One arginine stood out at this site, on a target loop where the starting binder met it with both an aspartate and a tyrosine. The target was the ATPase component of a bacterial ABC-type multidrug transport system, and the binder was a 72-residue minibinder that docked through two helices. All structures were predicted, and every verdict on binding was computed from them rather than measured.

Target sequence: MIEVSELTKRYGGTTAVKDLSFTVRPGRVTGFLGPNGAGKSTTLRMILGLHEPTGGRVTVDGRPFRERPRGLRHVGALLDAHDVHGGRSATAQLTALAVANRIPRRRVAEVLREVGLAEAAGRRIAGFSLGMKQRLGIAAALLGDPPVLLFDEPLNGLDPEGVKWVRELFRRLAAEGRTVFVSSHLMSEMEHTADELIVIGRGELIAAESLTDFSARGTRPSVEVAAREASALRTFLTAEGAAVAGEGEHLSVTGLTPDRIGEIALAHGIPLRGLTGRTASLEDVFMQLTADSVQYAAGESR

Starting binder: SDDLEDLLYKVDWAYQKFQAIYKDGPLDDGSKKKLKKIMKKLDKLMDKIVKLYDKFVSDDDDDDDDDDDDDD

Predicted starting complex, target first:
């Protein structure tokens, strides 16, 4: 279980993470979702003791990770697949980690087989595709058979087969009772992967809830309306209490059903060219919740 | 062997700390380039420690022809 309490990180005058509190529980896949630059990578590195917090605290199963000797036996992590040294073989890379953390050497072959790299184990990492480097990073994370796993953008750059494989792995690890924490900047990656979501923007917590509860935030379906007399229609719809957006002949209407919009248009003699009900996608919910949270857009002052 | 394992652990930890600074630290490009060179040397040192460790725990020490790196 990962516990983050009022976690803050400042770099000079810039606050990358601000007063962040959340919990990541065992037995489920928890998604760490936010735009690039929202503080995800910095938070993961503070969990791993690689960055010192400016304030607050983070623990893994009740202890700061820095206080755990040979920490890879308790926490496995993939932070950046591109940072693996290209001059080594896959076997040599994992052997170094196993020796450093007093992990049995037999684990090296076991994790390479598990991630489908057994045939490439003797090849130099410089010749690996991004997908192979990703699988090697996952093998490194699994090496110590740890109860806690952290994956920074693990789906990024994978083909559909690789994405499916990683999702199935995460579900299996959670089903074994492990703590699985997965970052992404894409809601689509989390929609079929995560059980719980932690949403961050501008270094601050926006939401911490189940995927089911997050989905329920899309409770105000919109209606896409097209009409030549859209300006007149906007006036009538607004008078009925609708929120109306859009330009020209195209309106996006919230607060009224398609049936009611059609009735209003008919009552005022406004022909409709299109009338389509839309349910907010999970992507739309995510984008709405983070719209004011892009740090560079909100932080401009002088 | 236990001492070599401990040294490897410490060098790997230092490498990860430098990597975190490289990734997220407030460094200019010149400093990032210098840091990347330090990280490369640490990575090479880890290779040498592992090779030494393997010779220490192995009965097979008659064929060490790795003599290709003298960056000093």
């Amino acid at each position: 279980m990962i516990e983050v309490s009022e976690l803050t990180k400042r770099y000079g005058g810039t606050t990358a993470v601000k007063d962040l509190s959340f919990t990541v529980r065992p037995g489920r896949v928890t998604g760490f979702l936010g735009p690039n630059g929202a503080g995800k990578s910095t938070t993961l590195r503070m969990i791993l003791g690689l960055h010192e917090p400016t304030g607050g605290r983070v623990t893994v199963d009740g202890r700061p990770f820095r206080e755990r000797p040979r920490g890879l036996r308790h926490v496995g992590a993939l932070l950046d697949a591109h940072d693996v040294h290209g001059g080594r073989s896959a076997t040599a890379q994992l052997t170094a980690l196993a020796v450093a953390n007093r992990i049995p050497r037999r684990r090296v072959a076991e994790v390479l087989r598990e991630v489908g790299l057994a045939e490439a184990a003797g090849r130099r990492i410089a010749g690996f595709s991004l997908g192979m480097k990703q699988r090697l990073g996952i093998a490194a994370a699994l090496l110590g058979d740890p109860p806690v796993l952290l994956f920074d953008e693990p789906l990024n750059g994978l083909d559909p087969e690789g994405v499916k494989w990683v999702r199935e792995l995460f579900r299996r690890l959670a089903a074994e009772g492990r703590t699985v924490f997965v970052s992404s900047h894409l809601m689509s990656e989390m929609e079929h992967t995560a059980d719980e979501l932690i949403v961050i923007g501008r270094g601050e917590l926006i939401a911490a809830e189940s995927l089911t509860d997050f989905s329920a935030r899309g409770t105000r379906p919109s209606v896409e309306v097209a009409a030549r007399e859209a300006s007149a229609l906007r006036t009538f719809l607004t008078a009925e209490g609708a929120a109306v957006a859009g330009e020209g002949e195209h309106l996006s209407v919230t607060g009224l059903t398609p049936d009611r919009i059609g009735e209003i248009a008919l009552a005022h003699g406004i022909p409709l060219r299109g009338l389509t009900g839309r349910t907010a996608s999970l992507e739309d919910v995510f984008m709405q919740l983070t719209a004011d949270s892009v740090q560079y857009a909100a932080g401009e002052s002088r | 062997s236990d001492d070599l394992e401990d040294l490897l652990y410490k060098v790997d930890w230092a490498y990860q700390k430098f990597q975190a600074i490289y990734k997220d630290g407030p460094l200019d490009d010149g400093s990032k380039k210098k840091l990347k060179k330090i990280m490369k040397k640490l990575d090479k040192l880890m290779d040498k420690i592992v090779k030494l460790y393997d010779k220490f725990v192995s009965d097979d020490d008659d064929d060490d022809d790795d003599d290709d790196d003298d960056d000093d």

Each variant was compared with the parent sequence, meaning the best design up to that point. Mutations always refer to the binder.

K17R+Q19K changed two residues in helix 1. K17 had rested on target L50 and hydrogen-bonded to the G49 backbone, while Q19 only grazed target D83. The pair was predicted to leave binding about as it was and was not kept. R17 stayed on L50 but lost the hydrogen bond, and K19 formed a salt bridge with D83, so the gain and loss may have cancelled.

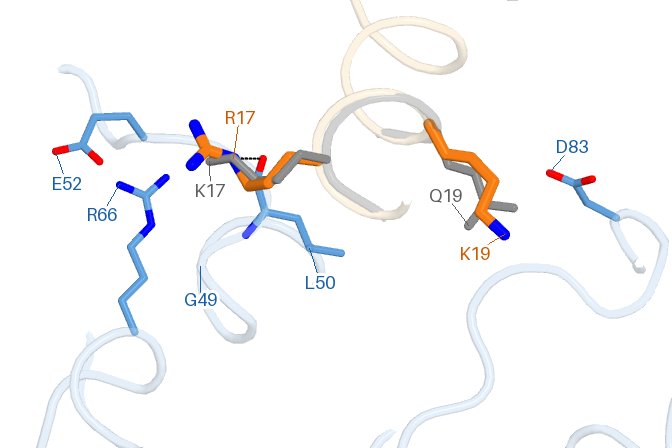
K17R+Q19K near target G49, L50, R66 and D83, with old side chains in gray, new ones in orange and target residues in blue. Each close-up shows one of several predicted models, with close polar atoms joined by dashes; some don't hold up in repeat predictions, and the text doesn't count them.

Y9L+Q19M, also in helix 1, replaced a tyrosine lying against target R70 and A100, along with the same glutamine. The predicted effect on binding was neutral, so the parent sequence stood. L9 covered the same target residues, and M19 merely brushed target D80. A nonpolar side chain apparently could stand in for the ring here.

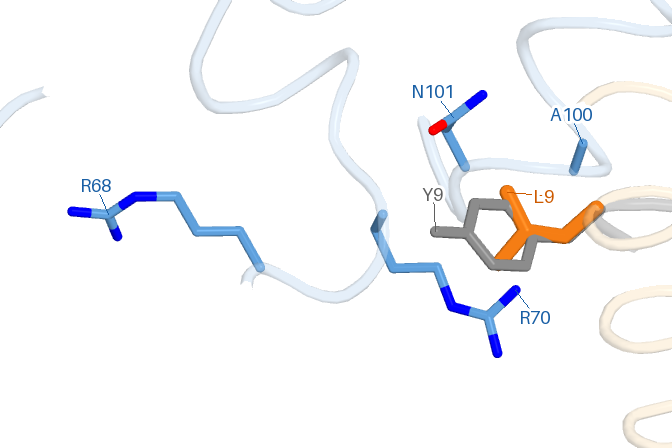
Y9L beside target R70, A100 and N101.

D24A+D43Q removed an acid from each helix. D24 had paired with target R45 and hydrogen-bonded to H51, and D43 had paired with target R88 and hydrogen-bonded to H85. Predicted recognition of the target was intact but no better, and the variant was set aside. A24 touched target Y11, while Q43 still lay against H85 and kept a backbone hydrogen bond with R88. Neither salt bridge seemed essential, perhaps because water competes well for surface charges.

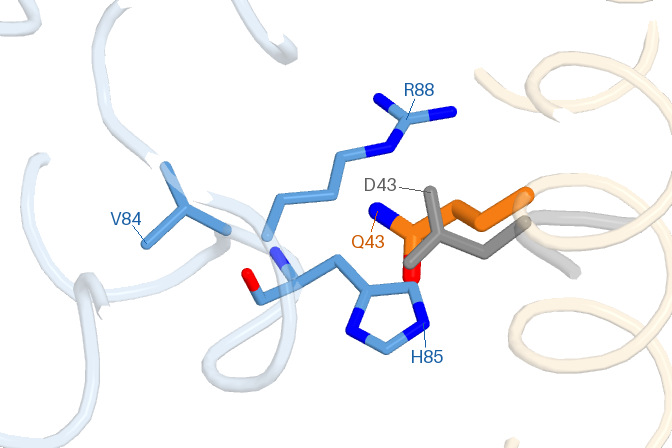
D43Q beside target H85 and R88.

L8W+Q16I altered helix 1, where L8 had nestled against A96, V99 and A100 of a target helix and Q16 had skimmed target L50. With these mutations, the binder was expected to underperform the parent sequence by a wide margin, and they were dropped. No reliable pose emerged. Tryptophan may have been too bulky to fit between the helices, though Q16I could have contributed.

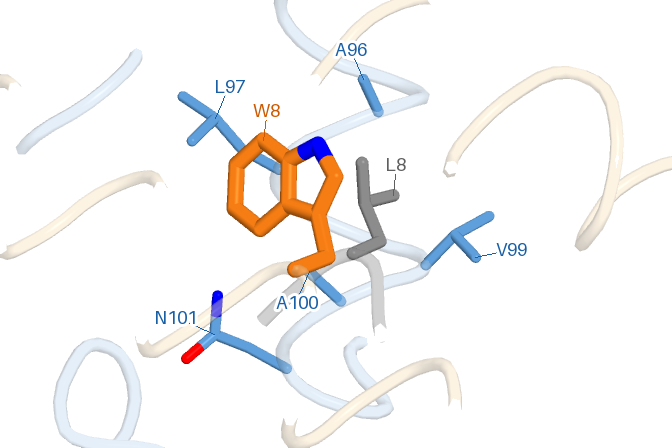
L8W and target A96, V99 and A100.

L8A+Y15W changed the same leucine, plus a helix 1 tyrosine that had scarcely reached target D83. Affinity was estimated to be higher than that of the parent sequence, and both mutations were carried forward. A8 touched only target A100, and W15 settled against D83. Elsewhere, binder M46 reached target A96 and binder K36 paired with D83, although binder D43 lost its hydrogen bond to H85. The smaller residue may have let the helices seat more closely, but this variant alone could not divide the credit.

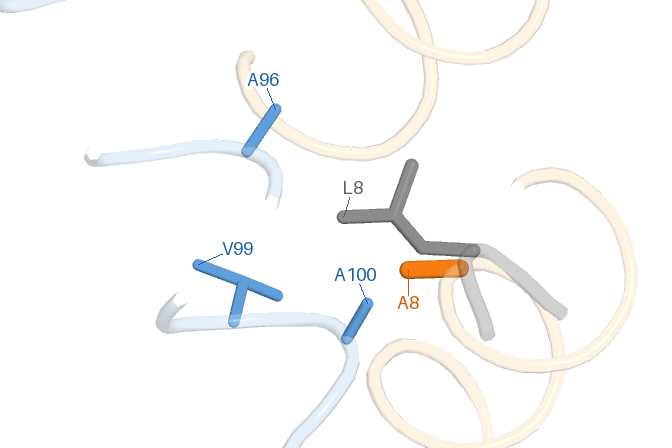
L8A facing target A96, V99 and A100.

E5Q+D54F+D68A+D69G took out four acids. E5 in helix 1 had formed a salt bridge with target R102, and D54 in helix 2 with target R105, while D68 and D69 in the tail had no lasting contacts. The set was predicted to enhance affinity and became the new parent sequence. Q5 made backbone-mediated hydrogen bonds with target R70 and V99, and F54 lay across target T95, V99 and R105. Binder D2 also gained a backbone hydrogen bond with R102, and binder Y9 bonded to the target G71 backbone. The tail still made no steady contact, so the new hydrogen bonds and aromatic packing were the likelier causes, though neither was isolated.

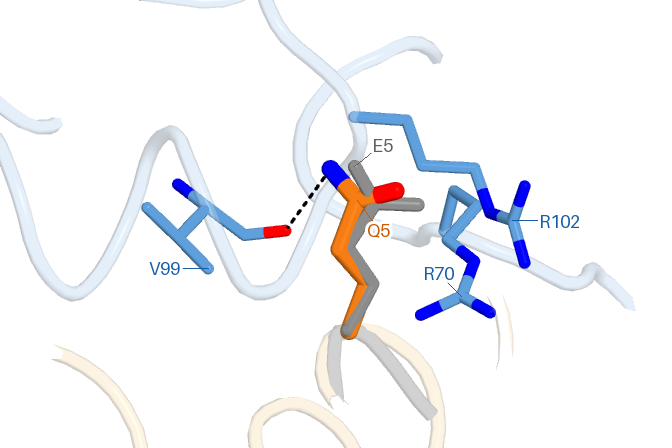
E5Q among target R70, V99 and R102.

W15Y+D43N restored the tyrosine where W15 had leaned on target D83, and neutralized D43, which had contacted target H85 and R88. Modelled binding stayed about the same, and the parent sequence was retained. Y15 hardly reached D83, and N43 gave up the salt bridge but kept the packing and the backbone hydrogen bond. Since the tryptophan seemed dispensable, L8A was probably the main source of the earlier L8A+Y15W gain.

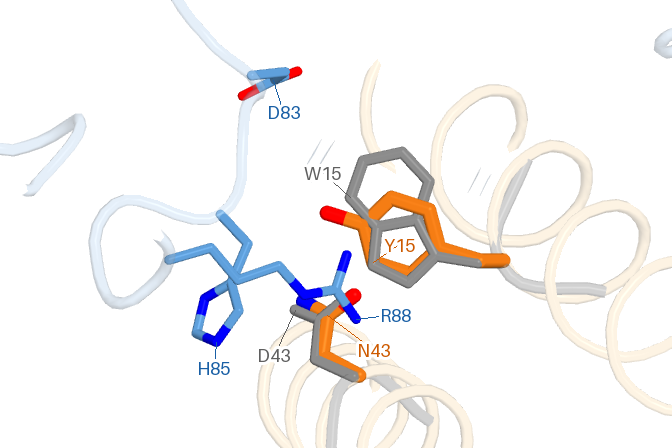
W15Y+D43N with target D83, H85 and R88.

Q5V+Y9D replaced Q5, with its hydrogen bonds to target R70 and V99, and Y9, which had covered target R70, A100 and N101 and bonded to G71. The predicted effect was a large reduction in binding, and the variant was discarded. V5 touched only target R102, D9 made just glancing contact, and the hydrogen bonds from both positions were gone. Binder D2 and D6 also lost polar links to R102. Leucine had been tolerated at position 9 in an earlier parent sequence, so a short, charged residue probably failed to fill that space, while valine could not replace the glutamine's amide.

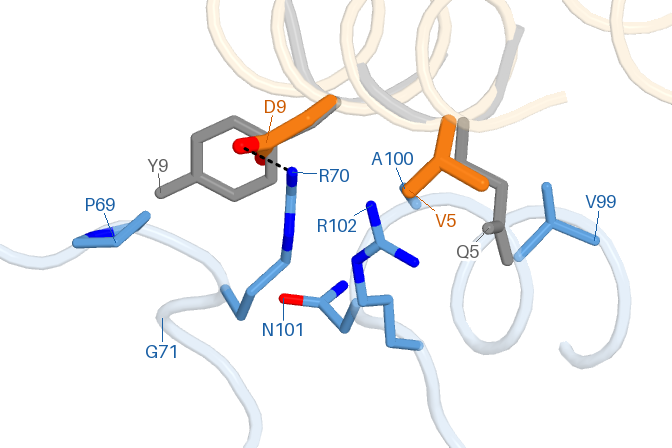
Q5V+Y9D near target R70, G71, V99, A100 and R102.

A8S+A20Q swapped two helix 1 alanines, with A8 sitting against target A100 and A20 just within reach of target R45, L50 and H51. Predicted recognition was poorer, so neither was kept. S8 hydrogen-bonded to the A100 backbone and Q20 to R45, but binder K17 lost its packing on L50 and binder D24 its packing on H51. The new bonds may not have repaid the cost of putting polar groups into close quarters.

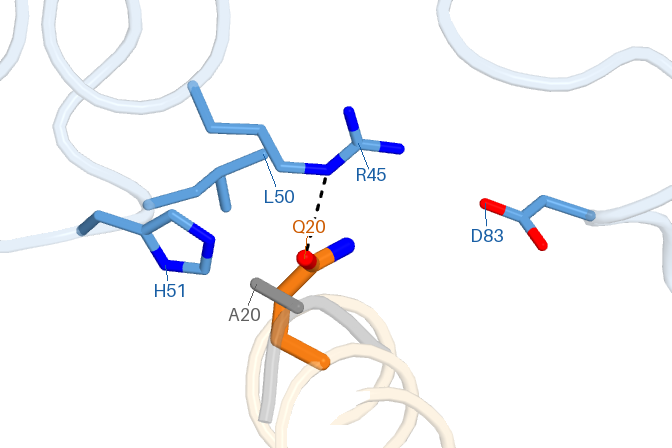
A20Q next to target R45, L50 and H51.

A8I+K17Q+D24V+F54P spanned both helices. A8 had touched target A100, K17 target L50, D24 target R45 and H51, and F54 the target patch around V99. Carrying this set, the binder was expected to fall far short of the parent sequence, and it was not adopted. The complex could not be placed with confidence. Proline tends to disrupt helices, and branched isoleucine may have crowded position 8, but no single mutation could be blamed.

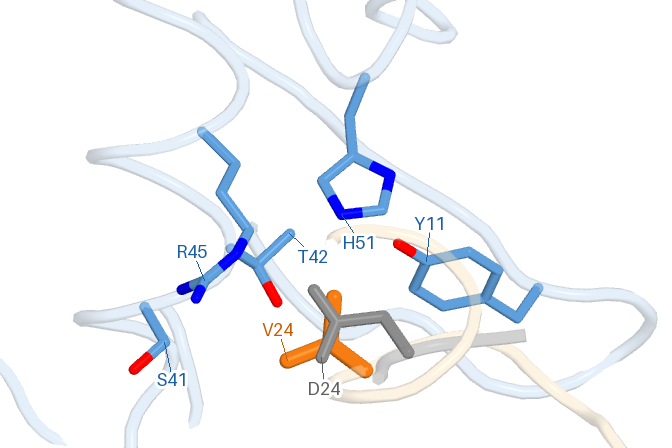
D24V and target Y11, R45 and H51.

Q16M+F56L changed a glutamine at the edge of target L50 and a helix 2 phenylalanine with no stable target contact. Estimated affinity was close to that of the parent sequence, which stayed in place. M16 packed against L50, binder W13 reached target F65, and L56 remained out of contact. The contacts did not explain why the extra packing brought no gain.

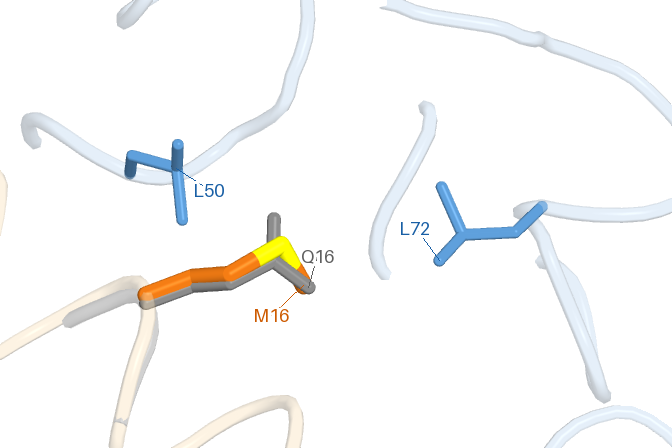
Q16M beside target L50 and L72.

K23Q+D43N removed the salt bridges from K23 in helix 1 to target D80 and D83, and from D43 to target R88. The change was predicted to be affinity-neutral and was not carried forward. Q23 hydrogen-bonded to D80, and N43 kept its place against target H85 and its backbone bond with R88. Neutral amides apparently sufficed at both positions.

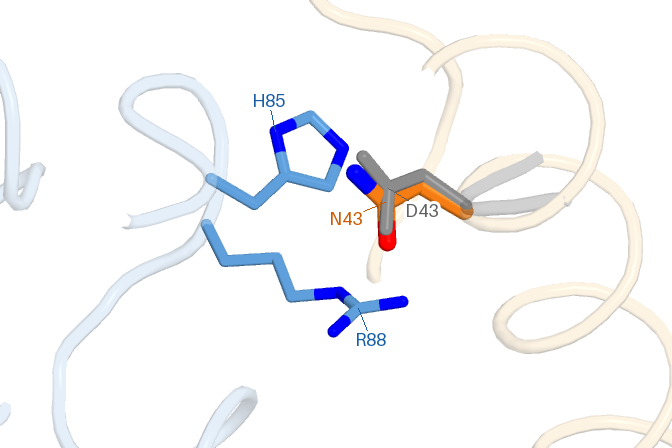
D43N next to target H85 and R88.

D2N+D6E+K17H+Y53N altered D2, which had gripped target R102, and D6, which had bridged target R70 and R102. It also replaced K17 on target L50 and, in helix 2, Y53 on target V99. Together these were predicted to weaken binding sharply, and they were dropped. N2 nearly lost R102, while E6 kept its salt bridges, H17 stayed on L50 and bonded to the G49 backbone, and N53 still touched V99. Binder Q5 and Y9 lost their hydrogen bonds to the target, suggesting that the start of helix 1 had shifted, although the smaller residue at position 53 may also have mattered.

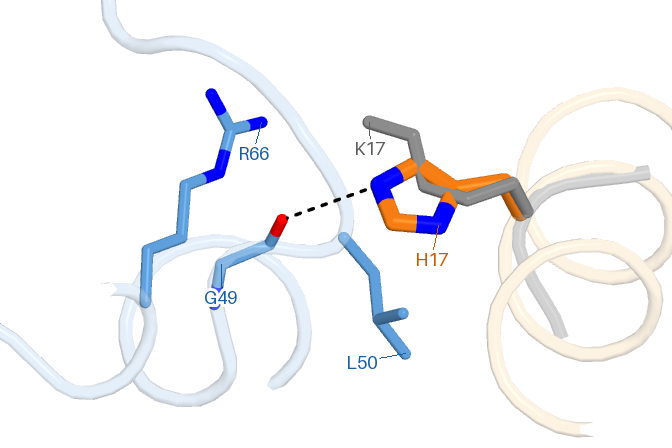
K17H near target G49, L50 and R66.

D6W+A20T replaced the same arginine-bridging aspartate and the alanine bordering target R45, L50 and H51. The computed effect was a steep reduction in binding, so the parent sequence was kept. W6 lay on target P69 and R70 without the salt bridges, and T20 only brushed L50 and H51. Binder D2 lost its packing and backbone bond with R102, and binder Q5 its bond with R70. As with D6E, changing position 6 coincided with a disturbed hydrogen-bond network, so its length may have mattered as well as its charge. A20T could have added to the loss.

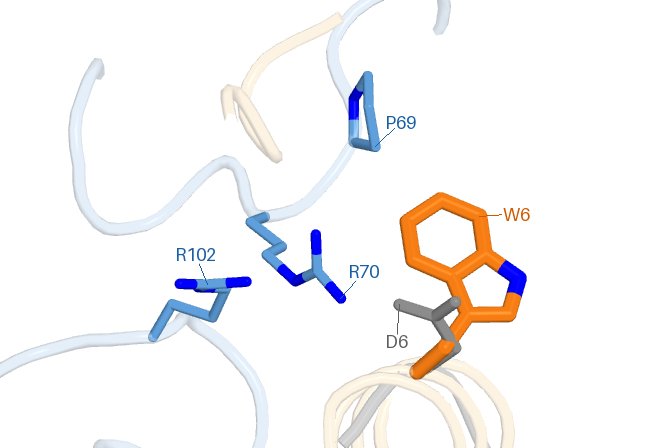
D6W against target P69, R70 and R102.

The best design overall was therefore the starting binder with E5Q+L8A+Y15W+D54F+D68A+D69G. It was predicted to bind far better than the start, with a confidently modelled interface.

Final binder: SDDLQDLAYKVDWAWQKFQAIYKDGPLDDGSKKKLKKIMKKLDKLMDKIVKLYFKFVSDDDDDDDDDAGDDD

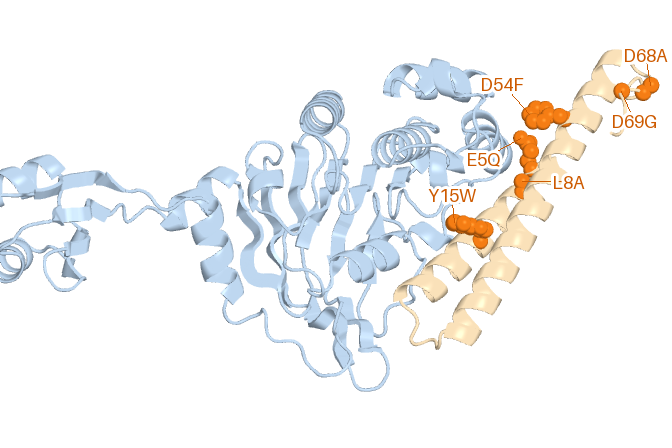
The final complex, with the target in pale blue, the binder in pale orange and side chains that differ from the start as orange spheres.

The predictions favored a close fit against the target helix bearing A96, V99 and A100, together with polar contacts to neighboring R70 and R102. On the binder, that meant alanine at position 8, a ring or other sizeable nonpolar residue at 9, and hydrophobic cover from M46, V50, Y53 and F54. They also favored glutamine at 5 and aspartates at 2 and 6. Binder W13 and K17 covered target L50, with alanine preferred at 20. Positions 15, 19, 23, 24 and 43 were more forgiving, and salt bridges to target R45, D80, D83 and R88 appeared optional.

Because mutations came in groups, the warnings remained inferences. The predictions argued against bulky or polar residues at position 8, larger ones at 20, an acid at 9, proline in helix 2, and changes that disturbed the hydrogen bonds around target R70 and R102.